# Substitutions in a nanobody directed at a DUF2158 protein

The target was a DUF2158 domain-containing protein from Bradyrhizobium.

Target sequence: MELKAGDVVMLKSGGQPLTVAEVKQDEVLCLWMGMEGDLFRETLPLATLVQVEEEDDEDDEDDDDEE

Starting nanobody, numbered sequentially along the chain: QVQLVESGGGLVQAGDSLTLSCAASGRTSSIAITGWFRQHPGKEREFVASISSIGGFTYYADSVKGRFTISRDDVKNMVYLQMNSLKPEDTAVYYCAAMVLLLDDPYLPVDQYWGQGTQVTVSS

Predicted structure:
């Protein structure tokens, strides 16, 4: 899996989308907005992440992307 | 650096709709995530919704899912929160926030910005 800054990933276990800030070897600095009013940036193991592959799939998220 | 300005708040009745706007200026192309938070009287801020700049991936707090919709207009550098079926418990100050990637600054790769807040009051 090749990642770059700005790419969107999620934990293999699911949850919210995370934005990639920086990729270091086997670790990825990820950004997300916390449920309790904080903004988070945390380094996560690359092995725990998958790149988001939604192609205008709206079943789990109420979101329609434009081209 | 980025500046965020919220607008669209006000006093409405339960069941009404409102649209909040967040106008971004400055280095807006560096914004990675924009979102909305709210702070109820006497409580800490809580997450409402977010949208990613790449792909437009959205995420919502359970308490607003199905009633609120976040969207963006990249041409105008605006992010919107459409609030439908408003309830008195939605009464809060709503804040726009952005997380920014400073890709051309290796010493400060990530930064965060907040707007001033806009009051939404929902009466029964």
């Amino acid at each position: 899996m090749e990642l770059k800054a700005g790419d969107v990933v999620m934990l293999k276990s699911g949850g919210q989308p995370l934005t990639v800030a920086e990729v270091k070897q086997d670790e990825v600095l990820c950004l997300w907005m916390g449920m309790e009013g904080d903004l988070f940036r945390e380094t996560l193991p690359l092995a725990t992440l998958v790149q988001v592959e939604e192609e205008d799939d709206e079943d789990d998220e109420d979101d329609d992307d434009e081209e | 650096q980025v500046q965020l300005v919220e607008s669209g708040g006000g006093l409405v009745q339960a069941g009404d709709s409102l649209t909040l706007s967040c106008a971004a200026s400055g280095r807006t192309s560096s914004i990675a995530i924009t979102g909305w938070f709210r702070q109820h009287p006497g409580k800490e801020r809580e997450f409402v919704a977010s949208i990613s700049s790449i792909g437009g991936f959205t995420y919502y707090a359970d308490s607003v899912k199905g009633r609120f919709t976040i969207s963006r207009d990249d041409v105008k550098n605006m992010v919107y929160l459409q609030m439908n079926s408003l309830k008195p418990e939605d009464t809060a100050v709503y804040y726009c926030a952005a997380m920014v990637l400073l890709l051309d600054d290796p010493y400060l790769p990530v930064d965060q910005y907040w707007g001033q807040g806009t009051q939404v009051t929902v009466s029964s």

All structures and binding effects were predicted computationally, and none was measured.

## 1. G35R/F57L

The first candidate altered binder G35, which grazed target M33, and binder F57, which lay against target V8, P17, V52 and E54. Grafting G35R/F57L onto the starting design greatly loosened its predicted grip. No reliable pose emerged. Arginine may have crowded M33, but its effect could not be separated from that of the leucine.

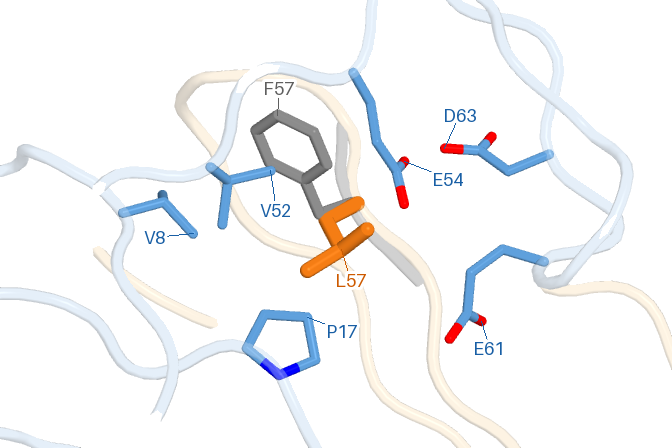
F57L overlaid on the earlier pose, with the old side chain gray, the new one orange and target residues, including V8, P17, V52 and E54, blue. Only one of the repeated predictions is pictured each time, with dashes for its possible hydrogen bonds; the description keeps to bonds found in a majority of the models.

## 2. A98N

Binder A98, in CDR3, made marginal contact with target M33 and L39. A98N yielded a binder predicted to grip less firmly than the current lead, still the starting design. Its placement was uncertain, but a larger, polar side chain plausibly suited these hydrophobic neighbours poorly.

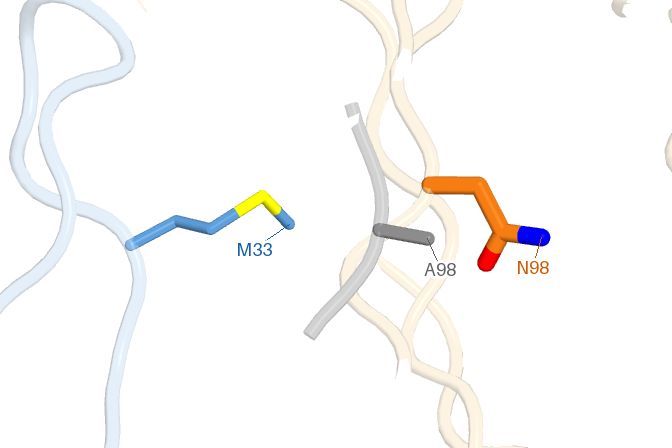
A98N beside target M33.

## 3. F57H/L101Q

This candidate replaced binder F57, which covered target V8, P17, V52 and E54, and binder L101, which met target A21 and L31. Relative to the current lead, F57H/L101Q was predicted to bind far worse. The complex could not be modelled with confidence. Both substitutions brought polar groups to largely nonpolar patches, and either could have been responsible.

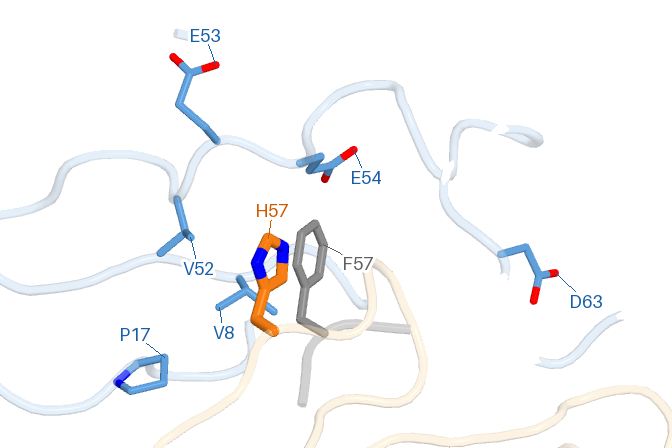
F57H near target V8, P17, V52 and E54.

## 4. G56R

Binder G56, in CDR2, had no consistent contact with the target. Variant G56R behaved in the predictions as a weaker binder than the current lead. With no dependable pose, contacts could not explain the loss, although the loop may have needed the backbone freedom of glycine.

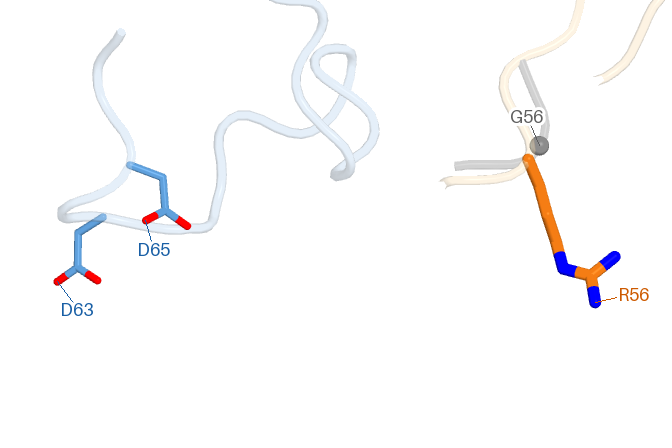
G56R with target D63 and D65.

## 5. Y59Q

Binder Y59, also in CDR2, rested against target Q16, P17 and M35. With Y59Q included, the binder was expected to underperform the current lead. Its binding geometry remained unresolved. Aromatic rings pair well with proline and methionine, and a flexible amide probably could not supply the same broad surface.

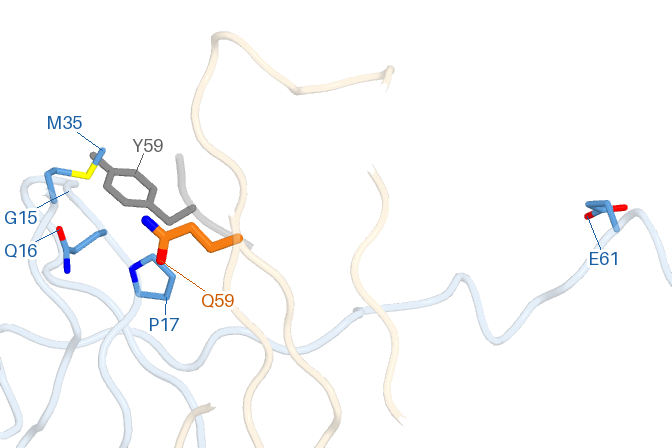
Y59Q near target Q16, P17 and M35.

## 6. F57V

Here binder F57 was replaced alone, removing the ring that spanned target V8, P17, V52 and E54. Introducing F57V into the starting design improved its predicted grip, and this candidate became the current lead. Valine retained the three nonpolar partners but no longer reached E54. A compact hydrophobic side chain may have fitted the patch without pressing on the neighbouring carboxylate, which prefers to stay hydrated.

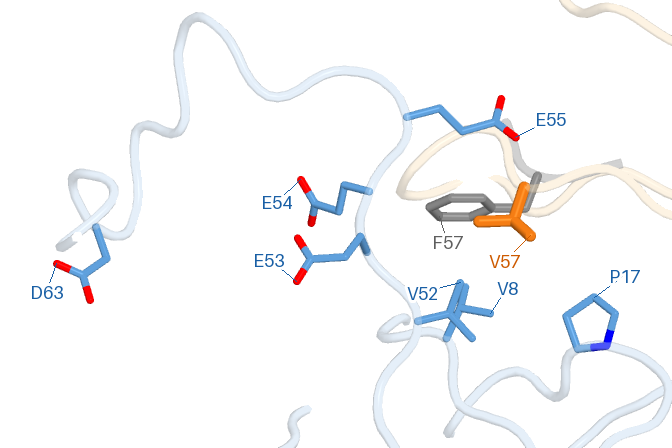
F57V among target V8, P17, V52 and E54.

## 7. A98W

In the current lead, now carrying F57V, binder A98 only brushed target M33. A98W produced a binder with a far weaker computed grip. Tryptophan found no stable target partner, and the pose shifted: binder I33, F37 and F47 lost target L31, L39 and M33, respectively, while binder E44 approached the like-charged target E36. Together with A98N, this suggested that the position had little room beyond alanine.

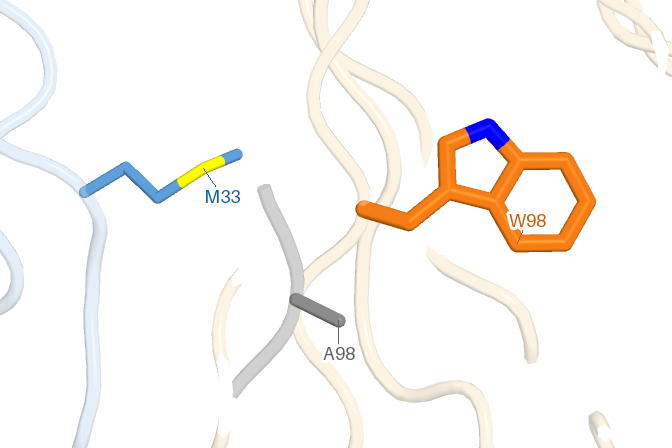
A98W beside target M33.

## 8. S52A/D111E

Binder S52 lightly touched target V8 and T19, while binder D111 formed a salt bridge with target R41. Compared with the current lead, S52A/D111E was predicted to bind much worse. No trustworthy pose was obtained, so the cause remained open. Both substitutions were conservative, yet losing a hydroxyl or lengthening an acidic side chain could have disturbed a precise local geometry.

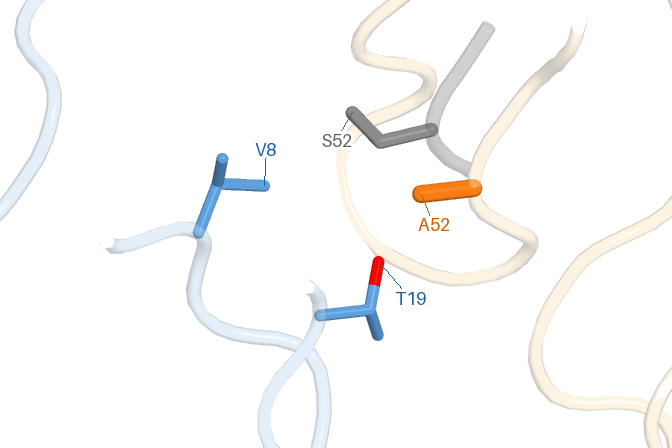
S52A near target V8 and T19.

## 9. S52Y/D111Y

The same binder residues, S52 near target V8 and T19 and D111 paired with target R41, both became tyrosine. Variant S52Y/D111Y was modelled as a severely compromised binder relative to the current lead. It could not be placed reliably. Loss of the charge facing R41 and crowding at binder position 52 were both plausible causes.

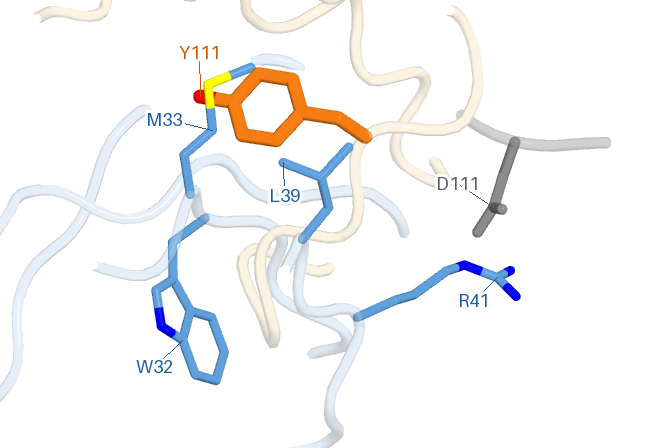
D111Y overlaid on the earlier pose, with target W32, M33, L39 and R41.

## 10. I54T/Y59I

Binder I54 sat against target G6, and binder Y59 against target Q16, P17 and M35. Carrying I54T/Y59I, the binder was expected to fall short of the current lead. Threonine preserved the G6 contact, whereas isoleucine kept only P17. Reduced coverage at position 59 would agree with the Y59Q result, although a cost from I54T could not be excluded.

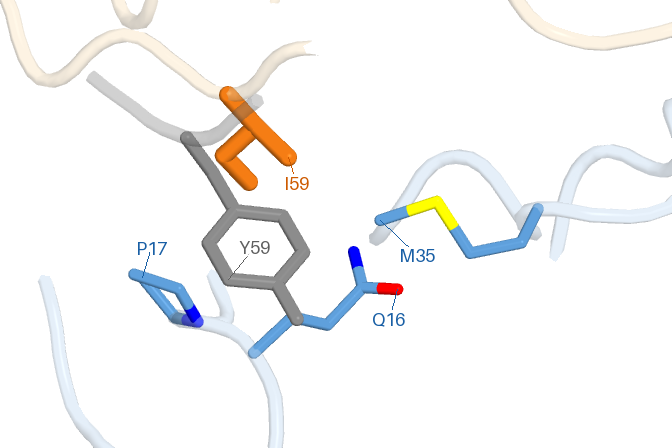
Y59I with target Q16, P17 and M35.

## 11. V57I

Binder V57 contacted target V8, P17 and V52. Grafting V57I onto the current lead loosened its modelled grip. Isoleucine kept these partners and also reached target E54, as phenylalanine had done. Since both larger residues fared worse than valine, the site appeared to discriminate by size, even between side chains differing by a single carbon.

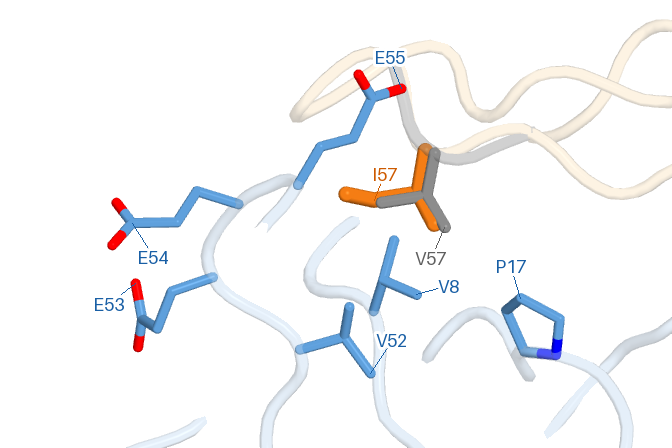
V57I among target V8, P17, V52 and E54.

## 12. T34F

Binder T34, in CDR1, lay just within reach of target M33. T34F yielded a binder predicted to hold the target less firmly than the current lead. The ring made no closer contact with M33. Elsewhere, binder F37 and W114 lost target L39, W114 met target G37, and binder M99 lost target F40. The added bulk seemed to have disturbed neighbouring packing.

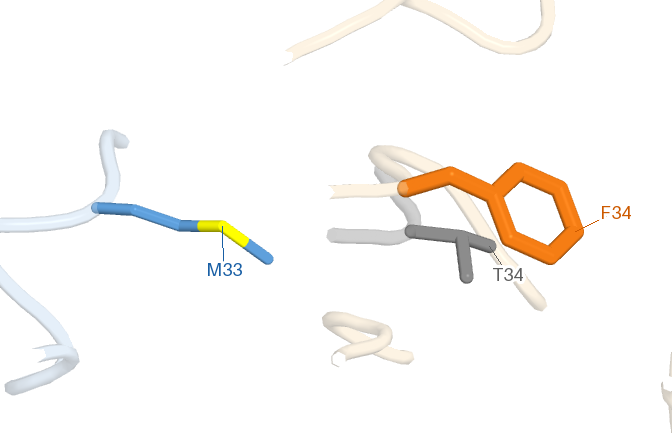
T34F beside target M33.

## 13. S52N

This substitution isolated binder S52, which skimmed target V8 and T19. Relative to the current lead, S52N was computed to bind worse. Asparagine nevertheless formed a hydrogen bond with T19, so the contacts did not account for the outcome. A new hydrogen bond may fail to repay the cost of dehydrating and accommodating a larger polar group.

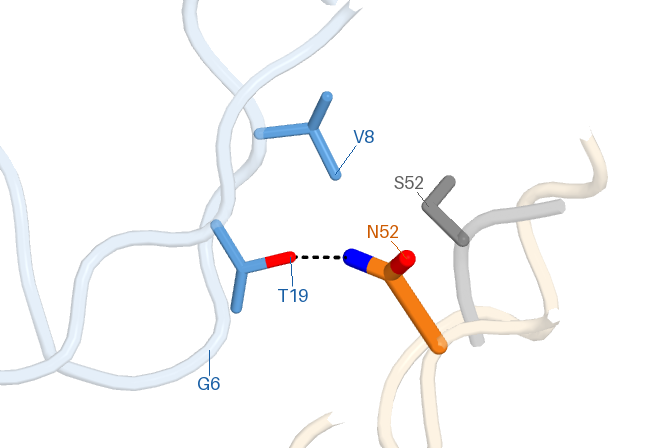
S52N near target G6, V8 and T19.

## 14. L101V

In the current lead, binder L101 leaned on target A5 and A21. Variant L101V behaved as a poorer binder in the predictions. Valine retained only A21. Binder V110 gained contacts with target L31 and R41, but the salt bridge from binder D111 to R41 disappeared. The longer leucine may have both covered the alanines and helped to position CDR3.

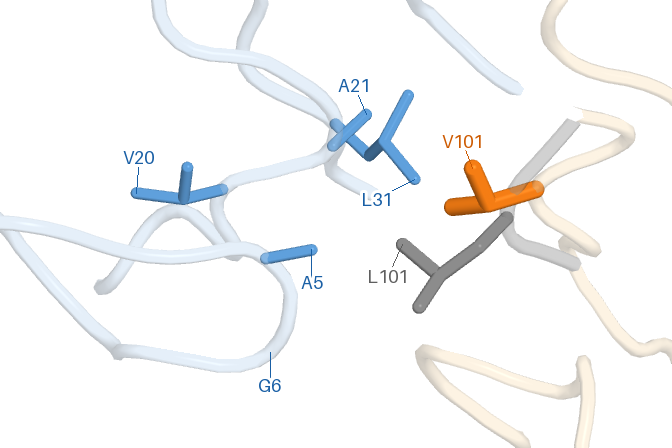
L101V with target A5, A21 and L31.

## 15. G55I

Binder G55 made only glancing contact with target E54. With G55I present, the binder was expected to track the current lead closely, and the substitution was not retained. Isoleucine engaged target V8 and E54, while binder I33 lost target T19 and L31 and binder M99 lost target W32. The gains in CDR2 were apparently offset elsewhere.

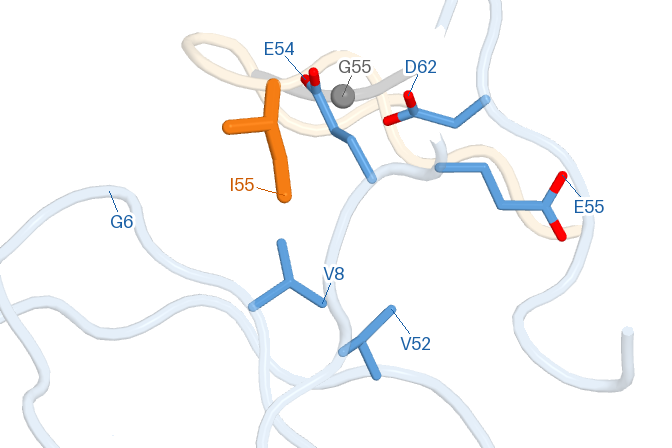
G55I near target V8 and E54.

## 16. A32V

Binder A32, in CDR1, scarcely reached target T19 and L31. Adding A32V to the current lead weakened its predicted grip. Valine settled against T19, and binder V110 gained L31, but binder F37 lost target L39, binder M99 lost target F40, and binder D111 lost its salt bridge. Branching close to the backbone may have nudged the interface out of register.

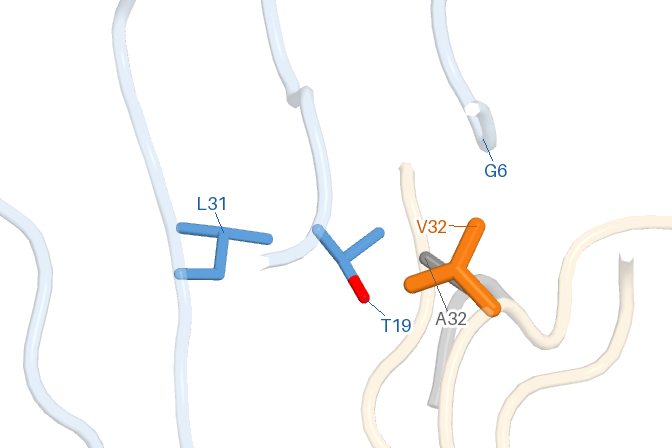
A32V with target G6, T19 and L31.

## 17. S52N/T58V

Both binder residues had faint contacts, S52 with target V8 and T19, and T58 with target P17. S52N/T58V gave a binder computed to grip less firmly than the current lead. Asparagine now lay against V8, while the new valine had no persistent target contact. S52N had been unfavourable alone and may have sufficed for the loss, leaving the role of T58V unclear.

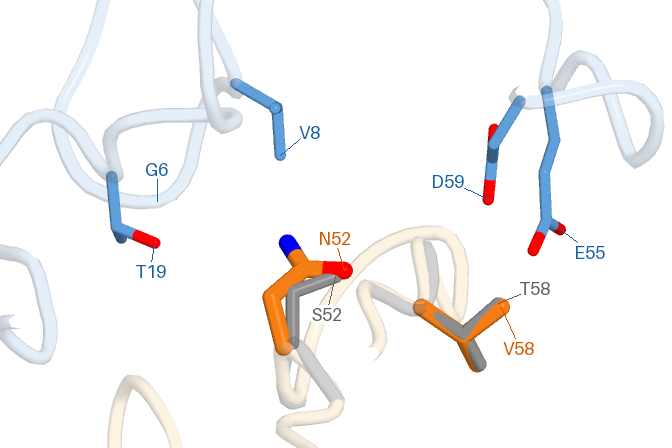
S52N/T58V, with the earlier binder overlaid on the new pose, near target G6, V8 and T19.

## 18. G55P/D111H

Binder G55 bordered target E54, and binder D111 held the salt bridge to target R41. Against the current lead, G55P/D111H was predicted to bind far worse. Proline contacted target V8 and E54, whereas histidine had no lasting target partner. Because similar contacts from G55I had left the prediction about unchanged, the lost salt bridge was the likelier cause, though proline could also have strained CDR2.

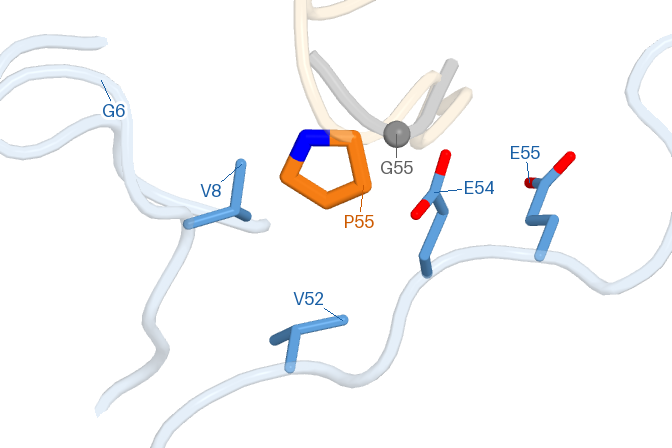
G55P near target V8 and E54.

## 19. A32L/Q112D

Binder A32 lay at the fringe of target T19 and L31, and binder Q112 rested on target L39. With A32L/Q112D included, the binder was expected to outbind the current lead, and both substitutions were retained.

Leucine contacted target A21 and L31, while aspartate kept L39 and formed a salt bridge with target R41. Binder P109 and V110 gained target L29 and L31, respectively, although binder I33 lost T19 and L31 and binder M99 lost target W32. Leucine may have reached a nonpolar patch that valine could not, and aspartate complemented the arginine's charge, but neither was tested alone.

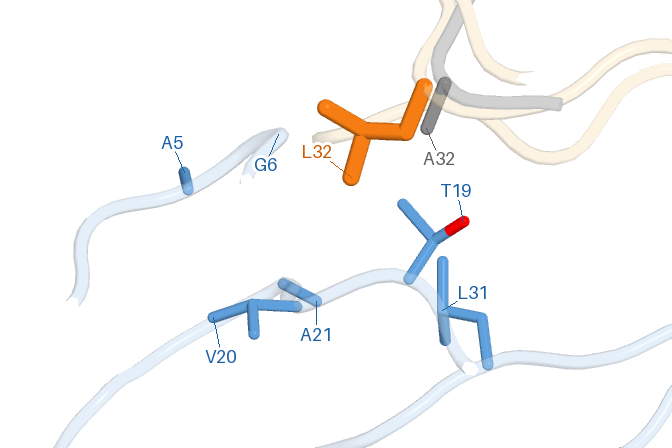
A32L among target T19, A21 and L31.

## The resulting design and the target's preferences

The best design was A32L/F57V/Q112D. It was predicted to bind far better than the starting nanobody, with moderate confidence in the modelled interface.

Final sequence: QVQLVESGGGLVQAGDSLTLSCAASGRTSSILITGWFRQHPGKEREFVASISSIGGVTYYADSVKGRFTISRDDVKNMVYLQMNSLKPEDTAVYYCAAMVLLLDDPYLPVDDYWGQGTQVTVSS

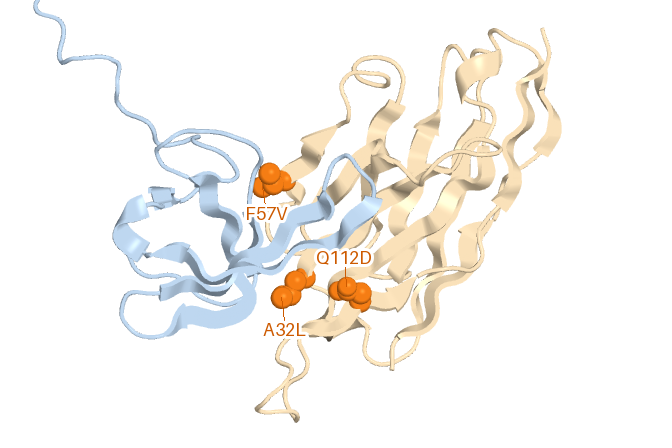
The final complex, with the target pale blue, the binder pale orange and the side chains of A32L/F57V/Q112D as orange spheres.

The predictions favoured broad hydrophobic coverage of the target's strands. Binder I33, F37, F47, M99 and W114 together covered target L31, M33, M35 and L39, and F47 shared a backbone hydrogen bond with M35, although none of these positions was varied. Leucines at binder positions 32 and 101 met target A21. Around target P17, the preferred binder residues were a compact valine at 57 and an aromatic tyrosine at 59.

The predictions also favoured an acidic partner for target R41, supplied in the final model by binder D112. Aspartate was best retained at binder position 111 too, although it was only ever replaced alongside another substitution.

Disfavoured changes to the binder included enlarging T34, S52, G56 or A98, shortening L101, removing the ring of Y59 and placing valine at 32. Added contacts alone did not ensure better predicted binding, particularly when existing packing or the charge pairing with target R41 was lost.